Q: The target is UPF0235 protein DVB33_08995, from a Verrucomicrobiota bacterium.

Target sequence: MHDRKNHPSNDSSNGVTRPSLPPPAFITTQADGVTLAIKLQPRASKNEIGESLGCQLRVKVTAAPVDSAANEALLHLLAETLDHPRSKMELIRGHTARQKIVKIYGITAAAIAQRLVGE

Starting nanobody, numbered sequentially along the chain: QVQLVETGGGLVQAGGSLRLSCAASGRIFSRYAIAWFRQAPGTEREFVALISRVGYRIYADSVKGRFVISRDNDKNMAYLQMNSLKSEDTAIYYCGALSPVSVNTGGWEFEDAYWGQGTQVTVSS

A model of the two together, with the target as the first chain:
């Protein structure tokens, strides 16, 4: 019992290393799922999820900025990242714009947040 | 156990750049969010940036637009590119491997933190 000199009885010690991070503003809850506000960056070096930009999530894709290729790369990346079926995802706004709204059915905002940071 | 080692600190003039590296032992690296924190003398440790397992990035307001966090899971490395450095950035910088424990109300809290011993960054005018 006394073999511990540095008695970190949890909390208040140097062990308080827990950041508390704000909820993502790019997710909007719907009755049947969520919408994600996206800022797409085409012609990137690889496909990847980026960061929050105000109320949008930056997503990078390698595809050229043509309508179908960039949109499909986006939806495929989201399906992989969220471990959620591509068939439950729909681009509902911004088919030809970098600012897009993606609807995702059958998932909660909490589940998306967990997959983006946790596990 | 995860061991983390920070490198790349040093003395730099204001307006300059440094690139910090965080090397982790083993394959455990890919399972964690990697974060940088910093601590100046007489202050509490301050969040700087985080990159999640899937590449989602979060920055403190004080460094947005100036710092870029990245990771290379194949090499068990994470990086913090620091540009446009200011004297206020002077601190010991720590990398940490974190696991989230709560995602209620849309926020995150983290546990199971592993930290390196830190690398000093000093920004002179």
């Amino acid at each position: 019992m006394h073999d511990r000199k540095n008695h970190p009885s949890n909390d208040s010690s140097n062990g308080v290393t827990r950041p508390s991070l704000p909820p993502p503003a790019f997710i909007t809850t719907q009755a049947d799922g969520v919408t994600l506000a996206i800022k797409l960056q085409p012609r990137a070096s690889k496909n990847e999820i980026g960061e929050s930009l105000g109320c949008q999530l930056r997503v990078k894709v390698t595809a050229a900025p043509v309508d179908s290729a960039a949109n499909e790369a986006l939806l495929h990346l989201l399906a992989e990242t969220l471990d959620h079926p591509r068939s439950k995802m729909e681009l509902i706004r911004g088919h030809t714009a970098r600012q897009k709204i993606v609807k995702i059915y059958g998932i909660t905002a909490a589940a998306i947040a967990q997959r983006l940071v946790g596990e | 156990q995860v061991q983390l080692v920070e490198t790349g600190g040093g003395l730099v003039q204001a307006g300059g750049s440094l690139r910090l590296s965080c090397a982790a032992s083993g394959r455990i690296f890919s399972r964690y969010a990697i974060a940088w924190f910093r601590q100046a003398p007489g202050t509490e440790r301050e969040f700087v940036a985080l990159i999640s397992r899937v590449g989602y990035r979060i920055y403190a307001d004080s460094v947005k637009g100036r710092f870029v966090i990245s990771r290379d899971n194949d090499k068990n490395m994470a990086y913090l590119q620091m540009n446009s450095l200011k004297s206020e950035d002077t601190a010991i910088y720590y990398c940490g491997a974190l696991s989230p424990v709560s995602v209620n109300t849309g926020g995150w809290e983290f546990e199971d933190a592993y930290w390196g011993q830190g690398t000093q960054v000093t920004v002179s005018s």

A: All structures and outcomes here are predictions from modeled complexes of target and binder, not measurements.

Q: What does D112V do in the binder's CDR3?

A: It comes out ahead in the prediction and becomes the running best. Asp112 had no lasting contact, whereas Val112 rests against the target's Pro19 and forms a backbone hydrogen bond with its Thr17. Binder Trp108 also gains contact with target Pro23. A small hydrophobic side chain probably suits this proline-rich loop better than a carboxylate.

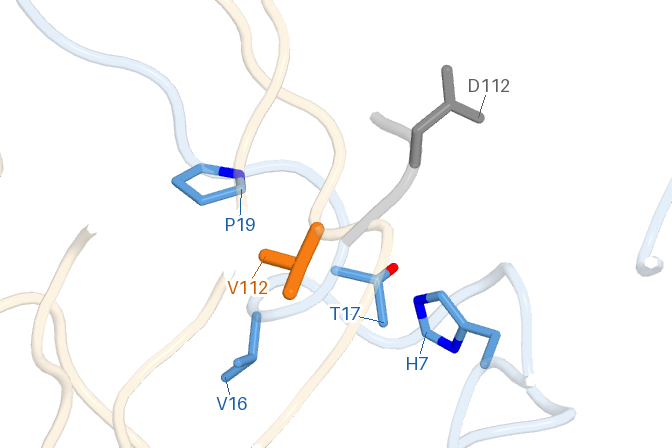
D112V near target Thr17 and Pro19, with the old binder laid onto the new pose (old side chain gray, new orange, target residues blue). Here and below, any dashes link polar atoms that lie close in one sampled model; a bond that most other predictions lack is treated as absent in the text.

Q: And R57A, in CDR2?

A: The calculation strongly disfavors it, so it is dropped. Arg57 formed a salt bridge with the target's Glu48 and hydrogen bonds to the backbone of strand residues Ile49 and Gly50. Alanine loses these and only leans on target Glu51, suggesting that arginine helps fasten CDR2 to the strand.

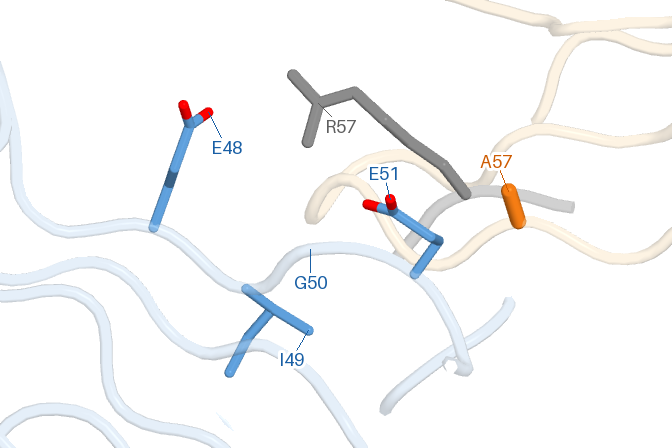
R57A beside target Glu48, Ile49, Gly50 and Glu51.

Q: How does R31K/Y56F/T105S/G106R fare?

A: This mutant is favored by the calculation, and all four mutations carry forward. In CDR2, Phe56 gives up tyrosine's hydrogen bond to target Ser52 but stays among the target's Phe26, Ile49, Leu57, Leu116 and Val117, a hydrophobic pocket that may not need a hydroxyl. Lys31 in CDR1 only grazes target Glu119, and Ser105 and Arg106 in CDR3 brush target Pro23. No single mutation can be credited.

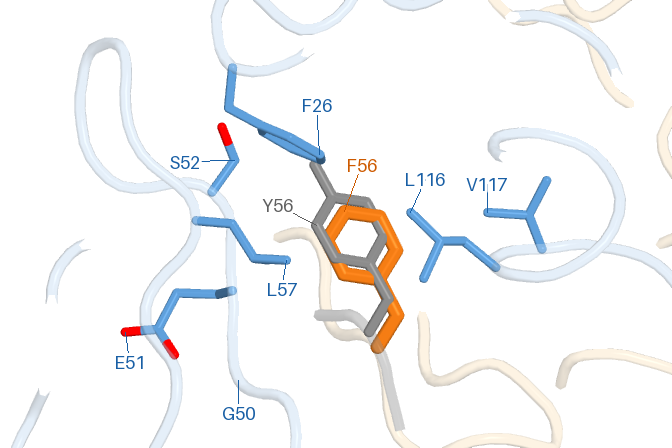
Y56F among target Phe26, Ser52, Leu57, Leu116 and Val117.

Q: What about R53S/G55S/F56Y/L98F?

A: It falls far behind the running best in the prediction. Binder Arg53 lay against the target's terminal Glu119 and hydrogen-bonded to its backbone, which serine no longer does. Tyr56 regains the bond to target Ser52 but loses Val117 and Glu51. Ser55 only skims the target's strand, while Phe98 meets its Pro19 more fully than leucine did. The losses at 53 and 56 are plausible causes, though neither is isolated.

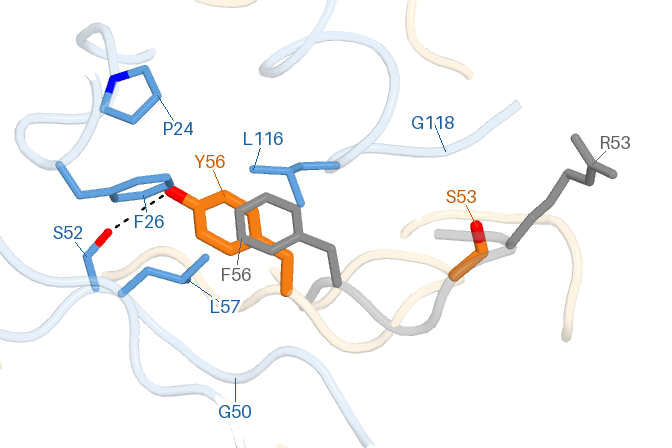
F56Y and R53S, with target Phe26, Ser52, Leu57, Leu116 and Gly118.

Q: How does I28G/R57A/V103A/G107V compare?

A: It is heavily disfavored, and the modeled pose shifts. Ala57 trades arginine's contacts with target Gly50 and Glu51 for a backbone bond to Ser52. In CDR3, Ala103 loses valine's contact with target Ala113, and Val107 just reaches target Ala110. Position 28 touches nothing either way. Binder Phe56 also slips off target Ile49 and Val117. R57A was costly alone, so it probably contributes here.

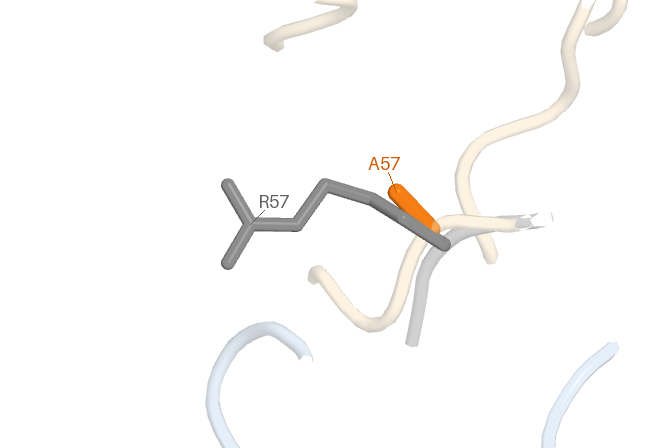
R57A, with the old binder laid onto the new pose and no target residue close enough to draw.

Q: What happens with S52D/R106K?

A: The mutant comes out far behind, and the model cannot place it reliably, so its contacts are unknown. The binder's Ser52, in CDR2, hydrogen-bonded to the backbone of target Leu116, while Arg106 merely brushed target Pro23. Aspartate may be unable to replace serine as a hydrogen-bond donor at the end of that helix, but this is an inference.

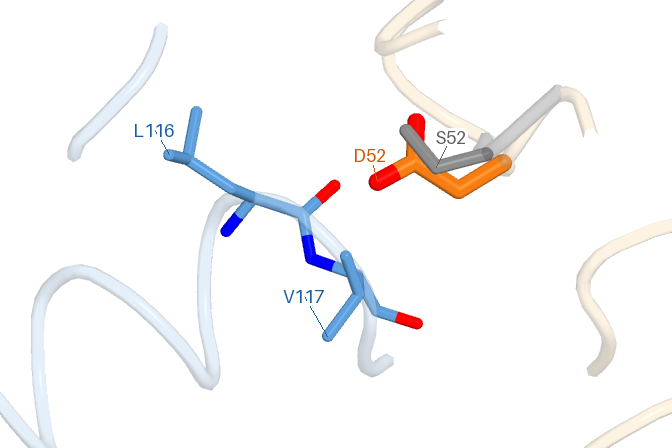
S52D near target Leu116 and Val117, with the mutant laid onto the earlier design's pose.

Q: And V54E/S105D?

A: The calculation disfavors this pair by a wide margin. Val54 in CDR2 nestled against the target's helical residues Thr81 and Leu116. Glutamate keeps neither contact, and binder Phe56 loses target Ile49. Asp105 grazes target Pro23 just as serine did, so the likelier cause is a charge placed on a nonpolar patch.

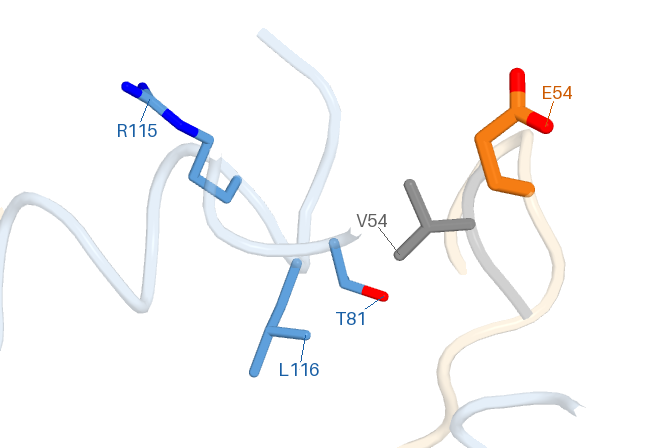
V54E with target Thr81, Arg115 and Leu116.

Q: What does L98N/R106K do?

A: It comes out behind in the prediction. Old and new CDR3 side chains alike make only glancing contact, 98 with target Pro19 and 106 with target Pro23. Elsewhere, binder Arg53 lets go of target Glu119, while Arg57 regains its bonds to target Glu48 and Ile49. These contacts do not clearly explain the result.

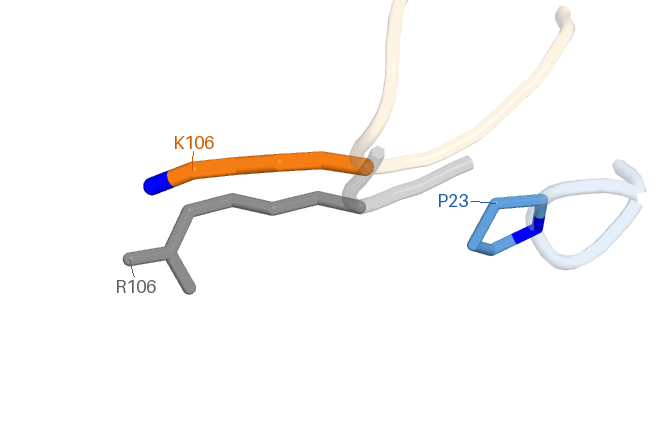
R106K beside target Pro23.

Q: How about R57P/F110Y?

A: It is strongly disfavored, with no trustworthy placement on the target. Binder Arg57 made a backbone hydrogen bond with target Gly50, and Phe110 in CDR3 lay against target Pro19, Leu21 and Val117. Proline lacks the backbone NH used in strand pairing, and tyrosine brings a hydroxyl into hydrophobic surroundings. Either could be responsible.

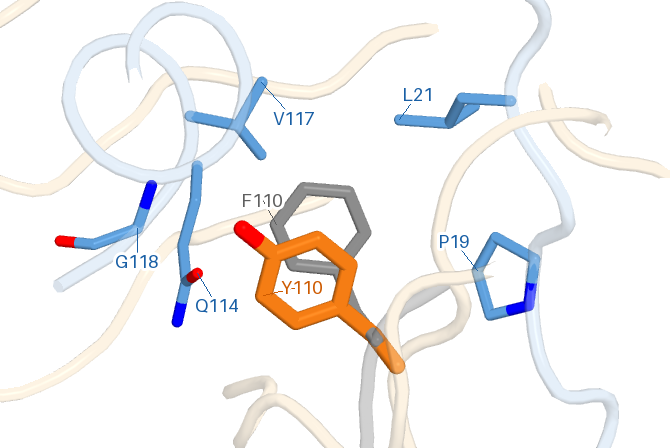
F110Y with target Pro19, Leu21 and Val117.

Q: What is the outcome for S99R/P100L, in CDR3?

A: It comes out far ahead in the prediction and becomes the running best. Pro100 touched the target's Val117 and Gly118, whereas Leu100 stretches along its helix over Ala113, Gln114 and Val117. Position 99 has no lasting contact as serine or arginine. Leucine's fuller cover of the helix is the likely gain, though the pair is not separated. The gain comes even as binder Val103 leaves target Ala113 and Arg53 loses its hydrogen bond to target Glu119.

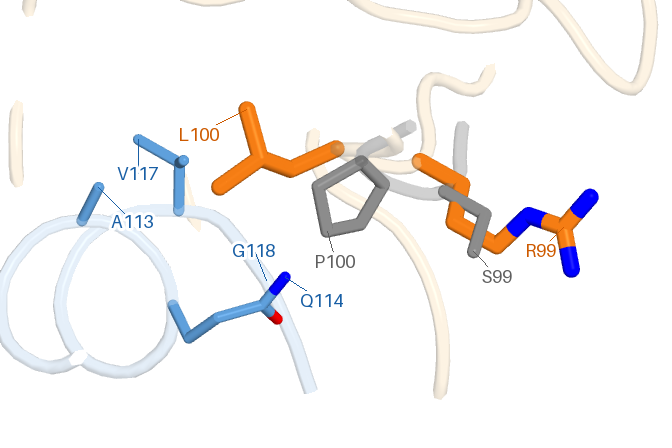
P100L and S99R, with target Ala113, Gln114, Val117 and Gly118.

Q: And F110Q by itself?

A: The prediction puts it far behind. Glutamine keeps the backbone bond to target Pro19 and still touches Pro19 and Leu21, but loses Val117. The binder's phenyl ring apparently bridges the target's loop and helix in a way a polar side chain cannot.

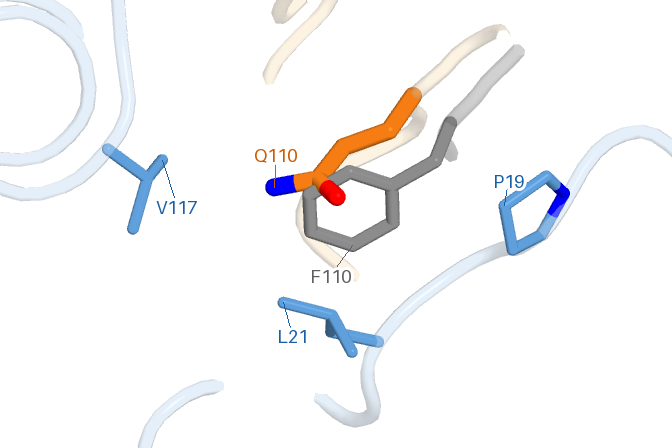
F110Q with target Pro19, Leu21 and Val117.

Q: What does L50S change in CDR2?

A: It is disfavored by the calculation. Leu50 only just reached target Val117, and serine makes no steady contact. Binder Phe47 also loses target Leu21, and the contacts of binder residues 56 and 57 rearrange. Leucine may therefore matter mainly by supporting its neighbors.

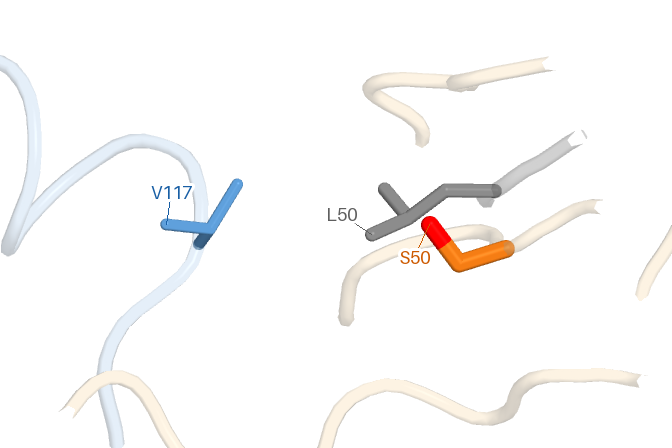
L50S near target Val117.

Q: How does E109D, in CDR3, fare?

A: It comes out about level, so the running best stands. Glu109 skimmed the target's Pro19 and Ser20, and aspartate forms a hydrogen bond with Ser20. Such a bond at the rim may be worth little more than the bond to water it replaces.

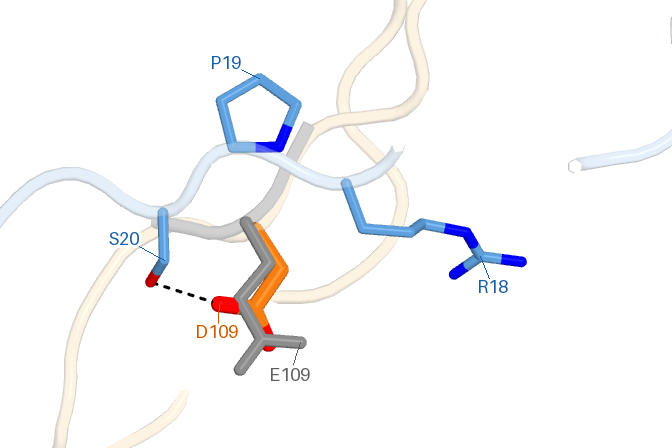
E109D beside target Arg18, Pro19 and Ser20.

Q: And E109K?

A: The calculation sees essentially no difference, and it is not kept. Lysine skims target Pro19 and Ser20 as glutamate did. Even with the target's Arg18 nearby, charge at this position seems to matter little.

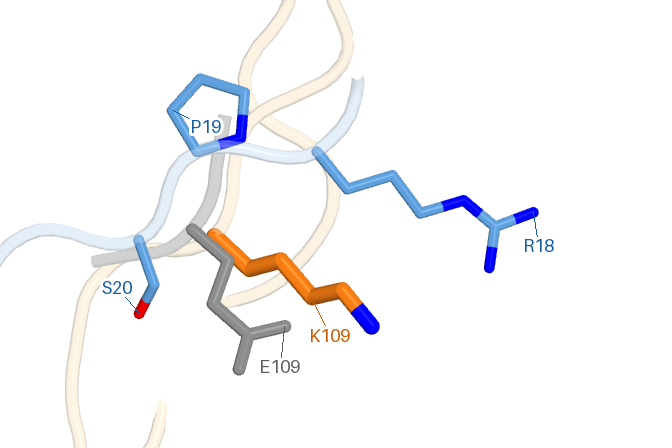
E109K beside target Arg18, Pro19 and Ser20.

Q: What about L50V/F56A/R57H/L100D?

A: This mutant lands far behind in the prediction. Of the target pocket that Phe56 filled, alanine touches only Ile49. Asp100 loses leucine's hold on the target helix, although binder Val101 moves in, and binder Phe110 loses target Pro19 and Val117. His57 preserves the backbone bonds to target Gly50 and Ser52, and Val50 sits closer to target Val117. Lost hydrophobic contact at 56 and 100 probably dominates.

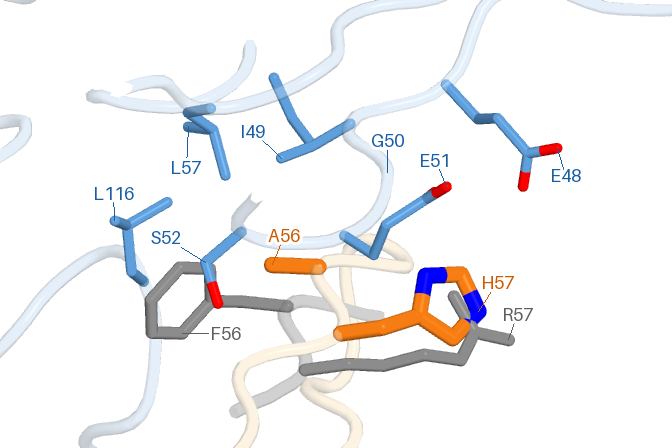
F56A and R57H, with target Ile49, Gly50, Glu51, Ser52, Leu57 and Leu116.

Q: How does F56Y/E111R compare?

A: The calculation disfavors it. Tyr56 fills much the same pocket as phenylalanine and hydrogen-bonds to target Ser52, while binder Arg57 loses its backbone bond to that residue. In CDR3, Glu111 lightly touched the target's Thr17 and Arg18, and arginine puts a like charge next to Arg18. Repulsion is a plausible cause, but the hydroxyl may contribute.

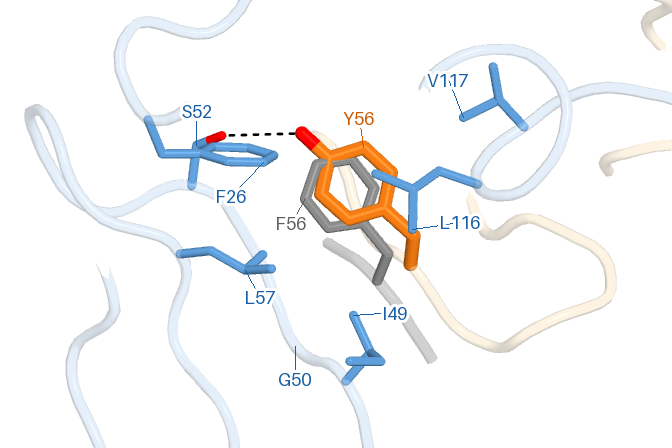
F56Y among target Phe26, Ile49, Ser52, Leu57, Leu116 and Val117.

Q: And R57K/L100P?

A: It comes out behind the running best. Lys57 keeps arginine's backbone bonds to target Gly50 and Ser52 and its contact with Glu51. Pro100 retreats to target Val117 and Gly118, giving up Ala113 and Gln114. This fits leucine being valuable at 100, though a cost from lysine cannot be excluded.

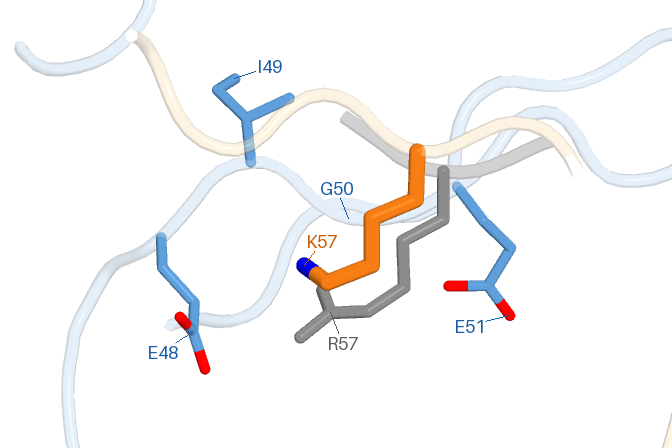
R57K beside target Glu48, Ile49, Gly50 and Glu51.

Q: What does Y59Q do in CDR2?

A: It roughly ties in the prediction and is not adopted. Tyr59 rested against target Glu51, while glutamine makes no lasting contact, so that contact appears dispensable.

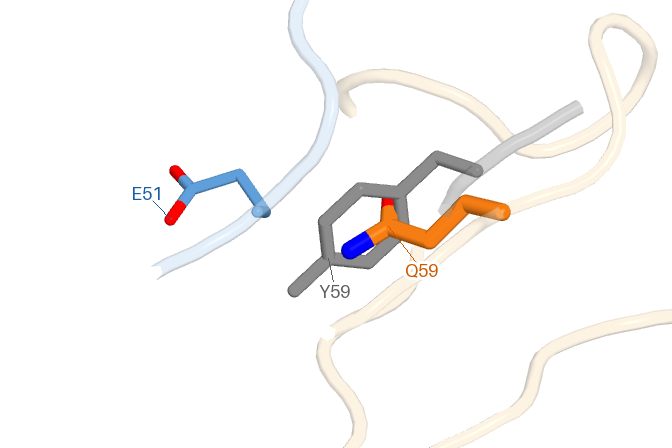
Y59Q near target Glu51.

Q: Which design is best overall?

A: The one carrying R31K/Y56F/S99R/P100L/T105S/G106R/D112V. It comes out far ahead of the starting nanobody in the prediction, with a confidently modeled interface.

Its sequence: QVQLVETGGGLVQAGGSLRLSCAASGRIFSKYAIAWFRQAPGTEREFVALISRVGFRIYADSVKGRFVISRDNDKNMAYLQMNSLKSEDTAIYYCGALRLVSVNSRGWEFEVAYWGQGTQVTVSS

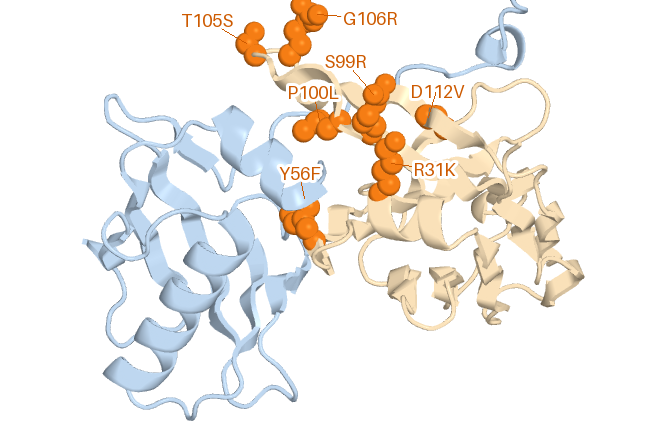
The final complex, with the target pale blue, the binder pale orange and side chains that differ from the start as orange spheres.

Q: What does this target want from a binder?

A: The predictions favor hydrophobic cover of the target's helix around Val117, its neighboring pocket and its proline-rich loop. In CDR3, that means leucine at 100 along the helix, phenylalanine at 110 bridging helix and loop, and valine at 112 against target Pro19. Binder Trp108 also spans loop and helix, and framework Phe37 and Phe47 meet the loop, though these three are never varied.

In CDR2, the predictions favor an aromatic ring at 56, probably phenylalanine, with nonpolar Val54 and supporting Leu50. Arg57 pairs with the target's strand, Ser52 bonds to the backbone of target Leu116, and Arg53 forms a salt bridge with target Glu119. Positions 59 and 109 tolerate the changes tried.

The calculation disfavors alanine at 57, glutamine at 110, serine at 50 and, less directly, aspartate in place of valine at 112. On the weaker evidence of combined mutations, it also argues against acidic residues at 52, 54 or 100, a small residue at 56, proline at 57 and a positive charge at 111 beside the target's Arg18.